Antibody variants against a Pseudomonas helix-turn-helix regulator

The surface our antibody covers belongs to a helix-turn-helix transcriptional regulator from Pseudomonas. It runs from one helix through a short loop into the next, with a few further residues at its edge. Arginines and aspartates lie close together here, alongside a tryptophan.

The target sequence is: VFAALDEHPDALRRDDALYGLVATLAEVCQPWPSRGRVDFGAALRAREYLEDNLDQAVTLDDLARCAGRDRWSLSRDFRAYFGTSPHRYQTLRRLDRVRLQVRLGVGLVQAAVEAGFYDQSHMTRHFRQAFGIAPARWFTGLAAAPGSPGLGGGSRPER

The binder is an antibody Fv, and it starts as: VH: QVQLVQSGAEVKKPGSSVKVSCKASGYTFTSFDISWVRQAPGQGLEYLGYIITRHGVTNYNDKFKGRVTITADKSTSTAYMELSSLRSEDTAVYYCARDDDSKDYNGMDVWGQGTMVTVSS VL: DVVMTQSPLSLPVTLGQPASISCRSSQSLLGDNGYTELYWFQQRPGQSPRRLIYKVSNRASGVPDRFSGSGSGTDFTLKISRVEAEDVGVYYCMQSLEGPITFGQGTKLEIK

Predicted complex (target, then binder):
Amino acid sequence: VFAALDEHPDALRRDDALYGLVATLAEVCQPWPSRGRVDFGAALRAREYLEDNLDQAVTLDDLARCAGRDRWSLSRDFRAYFGTSPHRYQTLRRLDRVRLQVRLGVGLVQAAVEAGFYDQSHMTRHFRQAFGIAPARWFTGLAAAPGSPGLGGGSRPER
Amino acid sequence: QVQLVQSGAEVKKPGSSVKVSCKASGYTFTSFDISWVRQAPGQGLEYLGYIITRHGVTNYNDKFKGRVTITADKSTSTAYMELSSLRSEDTAVYYCARDDDSKDYNGMDVWGQGTMVTVSS
Amino acid sequence: DVVMTQSPLSLPVTLGQPASISCRSSQSLLGDNGYTELYWFQQRPGQSPRRLIYKVSNRASGVPDRFSGSGSGTDFTLKISRVEAEDVGVYYCMQSLEGPITFGQGTKLEIK
């Protein structure tokens, strides 16, 4: 997650192939799955479903049914592979969409709703939790500090 | 009307198996999961496992792993629970319940009438 | 497994008086989505269980408003503001945060 953040969001799209390769290698190198073992294929299917439905309400039960994995095993699989829960993953991805949309000139209210938040207040709470400051302060800093690589999920990737 | 109707009472000998059916009606069977819970006489509720009816994936309580099998038949809207290697302590009322999970998990909202399984020599 | 502990296990109550049932879990029931996975069921004599409360405090359809749930983390309470004769039965708390689903031991509510 730490290195992947440096390459987000275009880097996450390119890294889809890398994450797929890592998941494939892990499956080959591990013994036969038993109850309680991680199913990286299920985690990847759940991530794909989240990405395809980013602005929609998606529950753990939706993901379990999509991935073909019981709801408790899927939660473990997803955390094991991505380092975060499915719900937190979706929230962080929605916040990345908000940051991108505001950089393109979309207002905070519209960006929040289009990314799938209930309203700007709902988005602001999660934004503060994730980034430590309010969106308005963050984007004021972006306007005043051109080219800062610490601001954007859309920033150019590092090598 | 949403309803779960279970098969009738059974008397079994130790070491045998029992298969209880749970017929769903009044809703789209594959839109909700089915859980199984039992209750020994005078005792509390004990969870057995559940099935995702859409594609047959199950999760079982480890206490019963190897003895419990849960299946679903989408064509008849019927779930089944089979318990093998029966012991006298398996004497209980067995319930199926619909999981209220069409949007998020909210617990078991509709219960069958229960099936008494008696295991005696 | 998450252990669910109810108290009291037996609860004689005078008609029209309040009743309170405690449920404690061996770990927090707060899920990643911000919801707490704690549920209450009622089982009247000779009947199947019936869902009363979902996600700590939400009454199920058809449940009278004299029933309320509260709590957070590991400590939860079901309250009946004025006990009626039809409230006789056994009450169970349940968690679904971690598999397997586990129930409390039950609290038998009786009229004095």

I call its heavy chain HC and its light chain LC, and number residues sequentially along each chain. Every structure and every effect on binding you will hear about comes from computation, with nothing measured. Each mutant is made from the best design so far, the working design, and compared with it.

We begin in CDR-H2 with HC R54E. The original arginine only grazes target Arg65. The replacement is predicted to be beneficial, and it enters the working design. The glutamate also makes little contact with Arg65, so the likely gain is electrostatic: a positive charge no longer sits near a positive target residue.

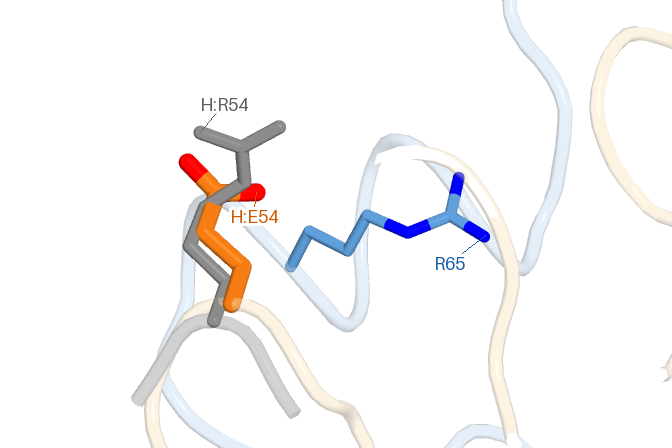
HC R54E beside target Arg65, with the old side chain in gray, the new one in orange and the target in blue. These views use one predicted model apiece and draw its polar contacts as dashes; the discussion ignores those that don't recur across predictions.

In the same loop comes HC I52E, at an isoleucine that rests against target Ala64. This is computed to be highly unfavorable, so the isoleucine stays. The mutant has no reliable docked arrangement from which to read contacts. One possibility is that a carboxylate is costly to bury so near the target's loop backbone and Asp70.

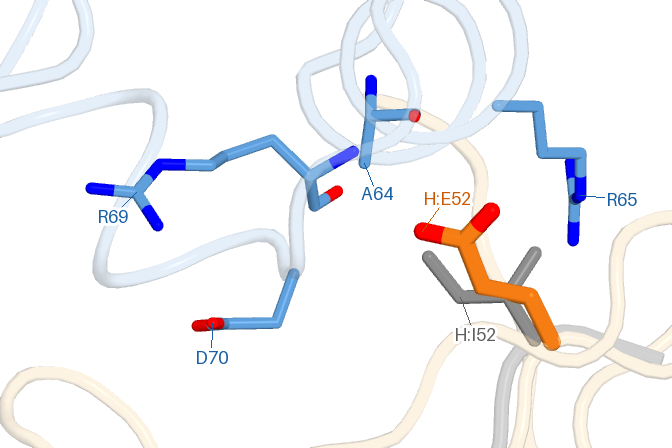
HC I52E overlaid on the working design's pose, with target Ala64, Arg65, Arg69 and Asp70.

The next mutant pairs HC T58H with LC S96W. HC Thr58, in CDR-H2, just brushes target Asp70, while LC Ser96, in CDR-L3, hydrogen bonds through its backbone to target Trp72. Together they are predicted to be severely damaging, and neither is kept. The complex cannot be placed with confidence. A new tryptophan might crowd the target's own, but we cannot separate the effects of the two replacements.

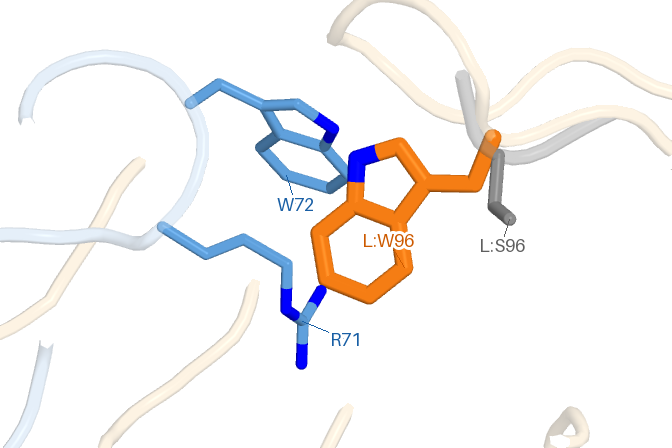
LC S96W overlaid on the working design's pose, with target Arg71 and Trp72.

Now consider LC G99F, at a CDR-L3 glycine in glancing contact with target Trp72. Phenylalanine here is predicted to be strongly deleterious, and we keep glycine. No dependable binding geometry emerges. Perhaps the ring has no room, or the loop needs a backbone shape that glycine adopts more easily.

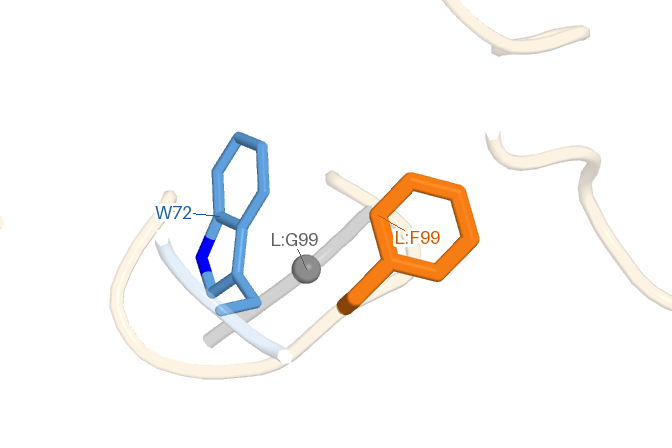
LC G99F with target Trp72.

Back in CDR-H2, HC N59Q lengthens an asparagine that hydrogen bonds to target Asp70 and lies against both Asp70 and Trp72. The change is computed to be very unfavorable and is dropped. Its contacts are too uncertain to describe. Since glutamine retains the amide, I infer that the reach of this side chain matters.

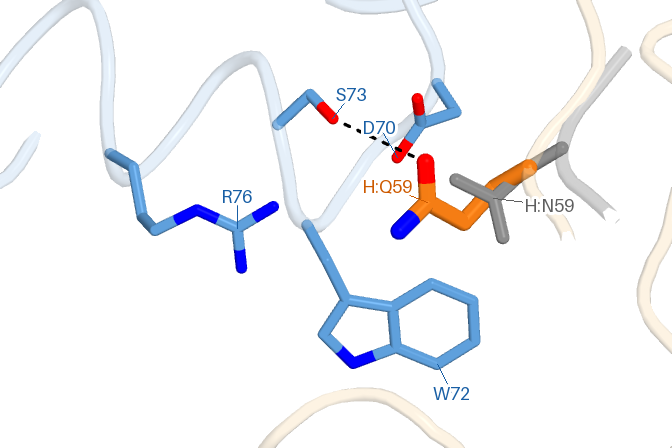
HC N59Q with target Asp70, Trp72, Ser73 and Arg76.

HC N59R puts a positive charge in place of that same asparagine, next to target Asp70 and Trp72. It is predicted to be highly damaging, so asparagine remains. Again there is no trustworthy pose. You might expect a salt bridge, but glutamine and arginine together suggest a tight site where a longer side chain fits poorly, even with a complementary charge.

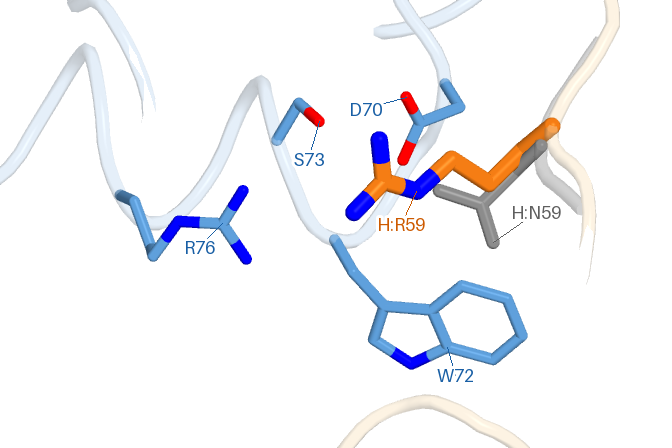
HC N59R overlaid on the working design's pose, with target Asp70, Trp72, Ser73 and Arg76.

With HC H55N we change a CDR-H2 histidine that hydrogen bonds to the backbone of target Arg65 and leans on Arg65 and Gly68. Asparagine is computed to be favorable, and we carry it forward alongside HC Glu54. It preserves the hydrogen bond while giving up the packing. That bond is probably the useful part, and a smaller side chain may make it with less strain.

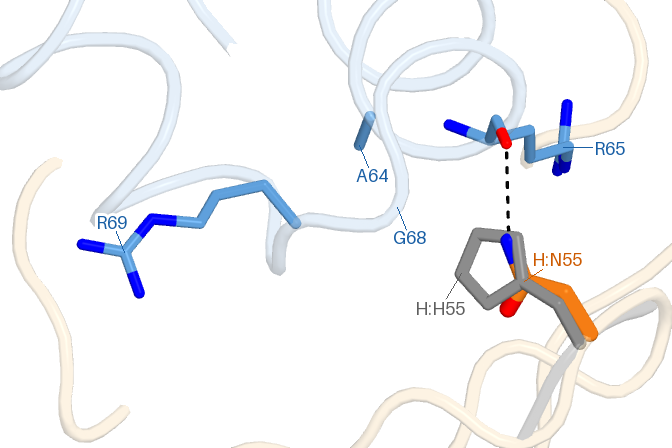
HC H55N with target Ala64, Arg65, Gly68 and Arg69.

Two positions along is HC V57R. The valine lies across the target loop at Gly68, Arg69 and Asp70. This replacement is predicted to be severely deleterious, leaving the working design as it is. The mutant's position on the target is unresolved. A compact side chain plausibly suits this close approach, whereas arginine brings bulk and a positive charge near target Arg69.

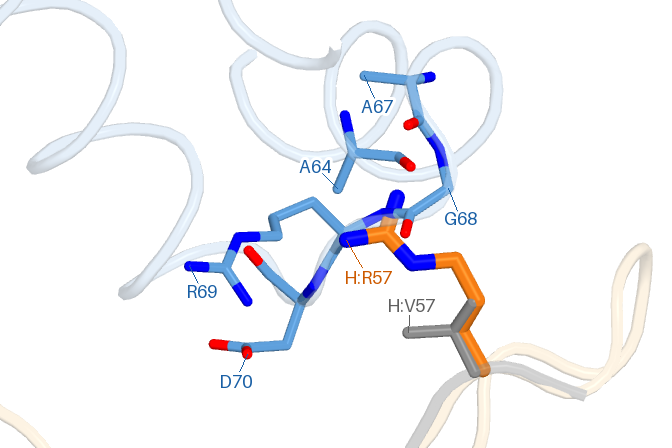
HC V57R overlaid on the working design's pose, with target Ala64, Ala67, Gly68, Arg69 and Asp70.

Over in CDR-L1, LC N33G removes a side chain that sits against target His87. The removal is computed to be unfavorable, and asparagine is retained. Glycine scarcely reaches the histidine, so lost packing is the simplest explanation, perhaps together with a more flexible loop.

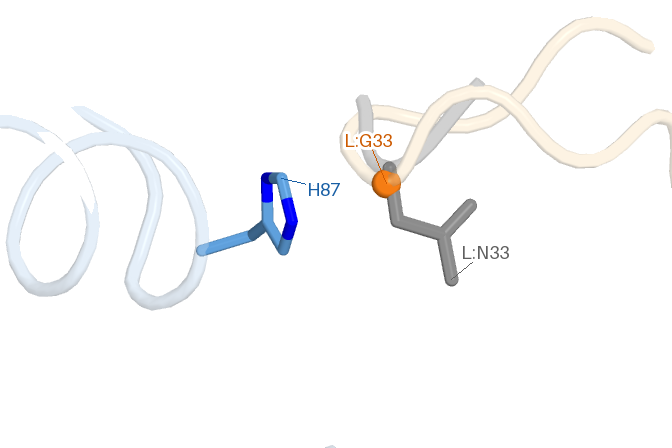
LC N33G with target His87.

LC I101H takes us to a CDR-L3 isoleucine pressed against target Trp72. Histidine is predicted to be deleterious and is not adopted. It still meets the tryptophan, so the contacts alone do not explain the result. A polar ring may simply be a poorer neighbor here than a hydrocarbon side chain.

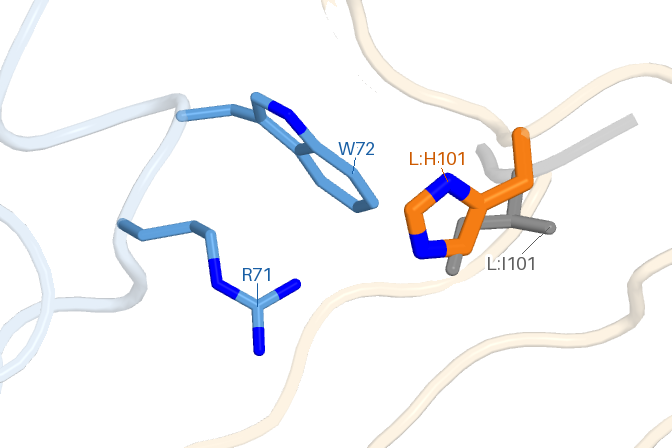
LC I101H with target Arg71 and Trp72.

Another mutant combines HC Y50L with that same LC I101H. HC Tyr50, in CDR-H2, contacts target Asp70, Arg71 and Trp72 and hydrogen bonds to the Arg71 backbone, while LC Ile101 adjoins Trp72. The pair is predicted to be very damaging, and both are set aside. No convincing complex results. Leucine lacks the tyrosine's ring and hydroxyl, which probably adds to the cost of the histidine, although we never see HC Y50L alone.

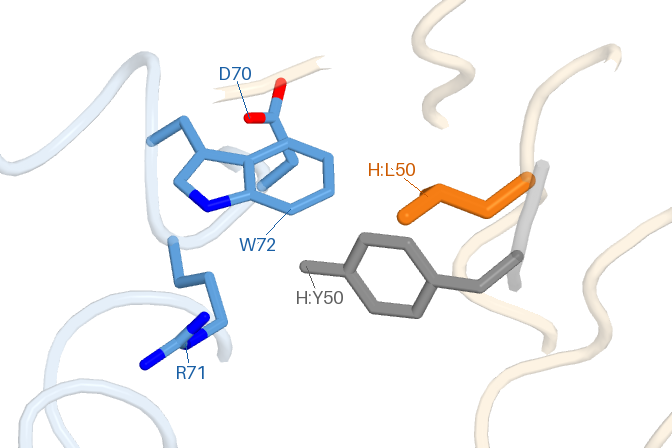
HC Y50L with target Asp70, Arg71 and Trp72.

Turning to CDR-H3, HC D99E extends an aspartate that forms a salt bridge with target Arg71. The effect is predicted to be neutral, and the working design keeps aspartate. Glutamate maintains the bridge, while one between HC Asp33 and target Arg71 disappears. There seems to be room for either acid, with no net advantage from extra length.

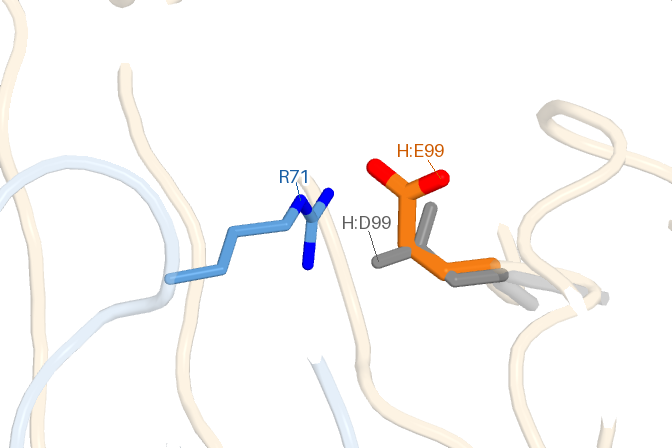
HC D99E with target Arg71.

Next, HC I52Q and HC E54V come together in CDR-H2. The isoleucine rests on target Ala64, and the glutamate only skims target Arg65. This combination is predicted to be advantageous, and it becomes the working design. Both new side chains lie against Arg65, and HC Gln52 hydrogen bonds to the backbone of target Arg69. Elsewhere, target Arg71 gains a hydrogen bond from the LC Ser96 backbone but loses its salt bridges to HC Asp33, Asp99 and Asp101.

The new contacts apparently outweigh those losses, though neither replacement can take the credit alone. Glutamine is uncharged and can donate a hydrogen bond, which may explain the contrast with glutamate at HC position 52. At HC position 54, valine, like glutamate, avoids the original positive charge.

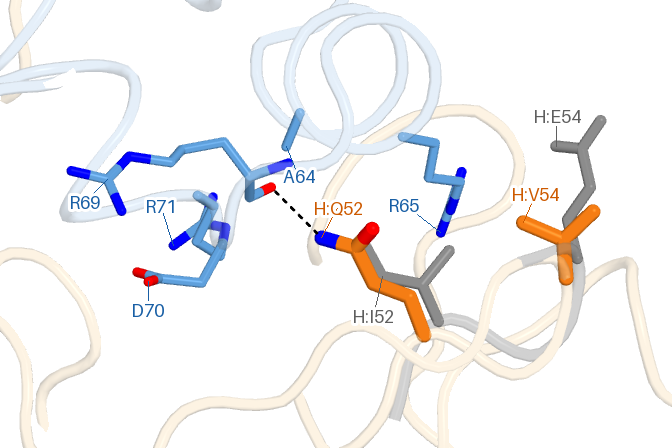
HC I52Q and HC E54V with target Ala64, Arg65, Arg69, Asp70 and Arg71.

In CDR-H3, HC K103P replaces a lysine that now has only marginal contact with target Thr59. Proline is computed to be strongly unfavorable, so lysine stays. The contact with Thr59 remains marginal, but the neighbors rearrange. HC Asp100 takes over the salt bridge to target Arg65 from HC Asp101 and approaches the like charge of target Asp61, while the HC Asp101 backbone gains a hydrogen bond to Asp61. Target Arg71 loses its packing with HC Tyr105 and its hydrogen bond to LC Ser96. Proline's restricted backbone probably reshapes the loop.

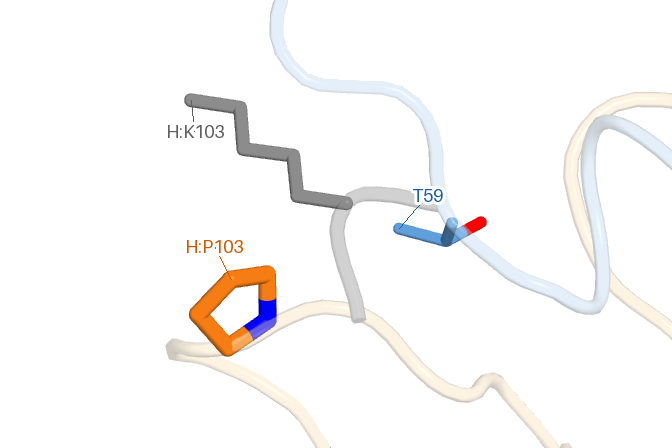
HC K103P with target Thr59, the earlier binder overlaid on the mutant's pose.

The best design overall therefore carries HC I52Q, R54V and H55N relative to the start. It is computed to be far more favorable than the starting antibody, with moderate confidence in its predicted interface.

Its sequence is: VH: QVQLVQSGAEVKKPGSSVKVSCKASGYTFTSFDISWVRQAPGQGLEYLGYIQTVNGVTNYNDKFKGRVTITADKSTSTAYMELSSLRSEDTAVYYCARDDDSKDYNGMDVWGQGTMVTVSS VL: DVVMTQSPLSLPVTLGQPASISCRSSQSLLGDNGYTELYWFQQRPGQSPRRLIYKVSNRASGVPDRFSGSGSGTDFTLKISRVEAEDVGVYYCMQSLEGPITFGQGTKLEIK

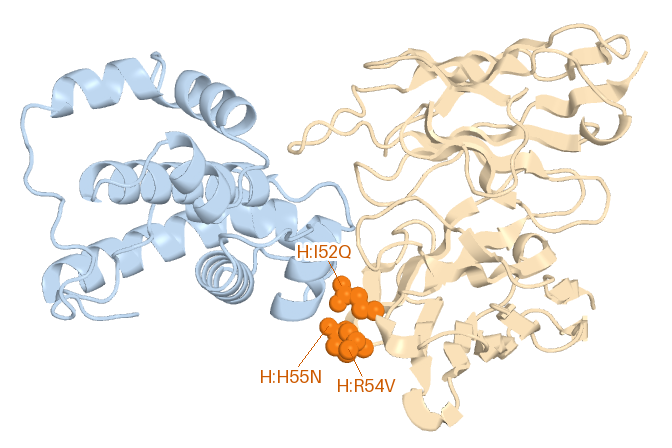
The whole final complex, with the target in pale blue, the binder in pale orange and the side chains that differ from the start as orange spheres.

So what does this target want from a binder? Along target Arg65 and the following loop, the predictions favor uncharged CDR-H2 side chains that pack closely or hydrogen bond to the backbone: HC Gln52 together with Val54, Asn55 and a compact Val57. Around target Asp70 and Trp72, they favor aromatic HC Tyr50, the short amide of HC Asn59 and hydrophobic LC Ile101, with a small residue at LC position 99 and probably 96. Acidic HC Asp33 and Asp101 pair with target Arg65 in the model, and LC Asp32 with target Arg79, though none of these is varied here. LC Asn33 is worth keeping against target His87.

The predictions argue against a negative charge at HC position 52, arginine at HC position 54 or 57, longer side chains at HC position 59, added bulk beside target Trp72 and proline at HC position 103. Charged as this surface is, they favor close fit and backbone hydrogen bonds over simply accumulating salt bridges.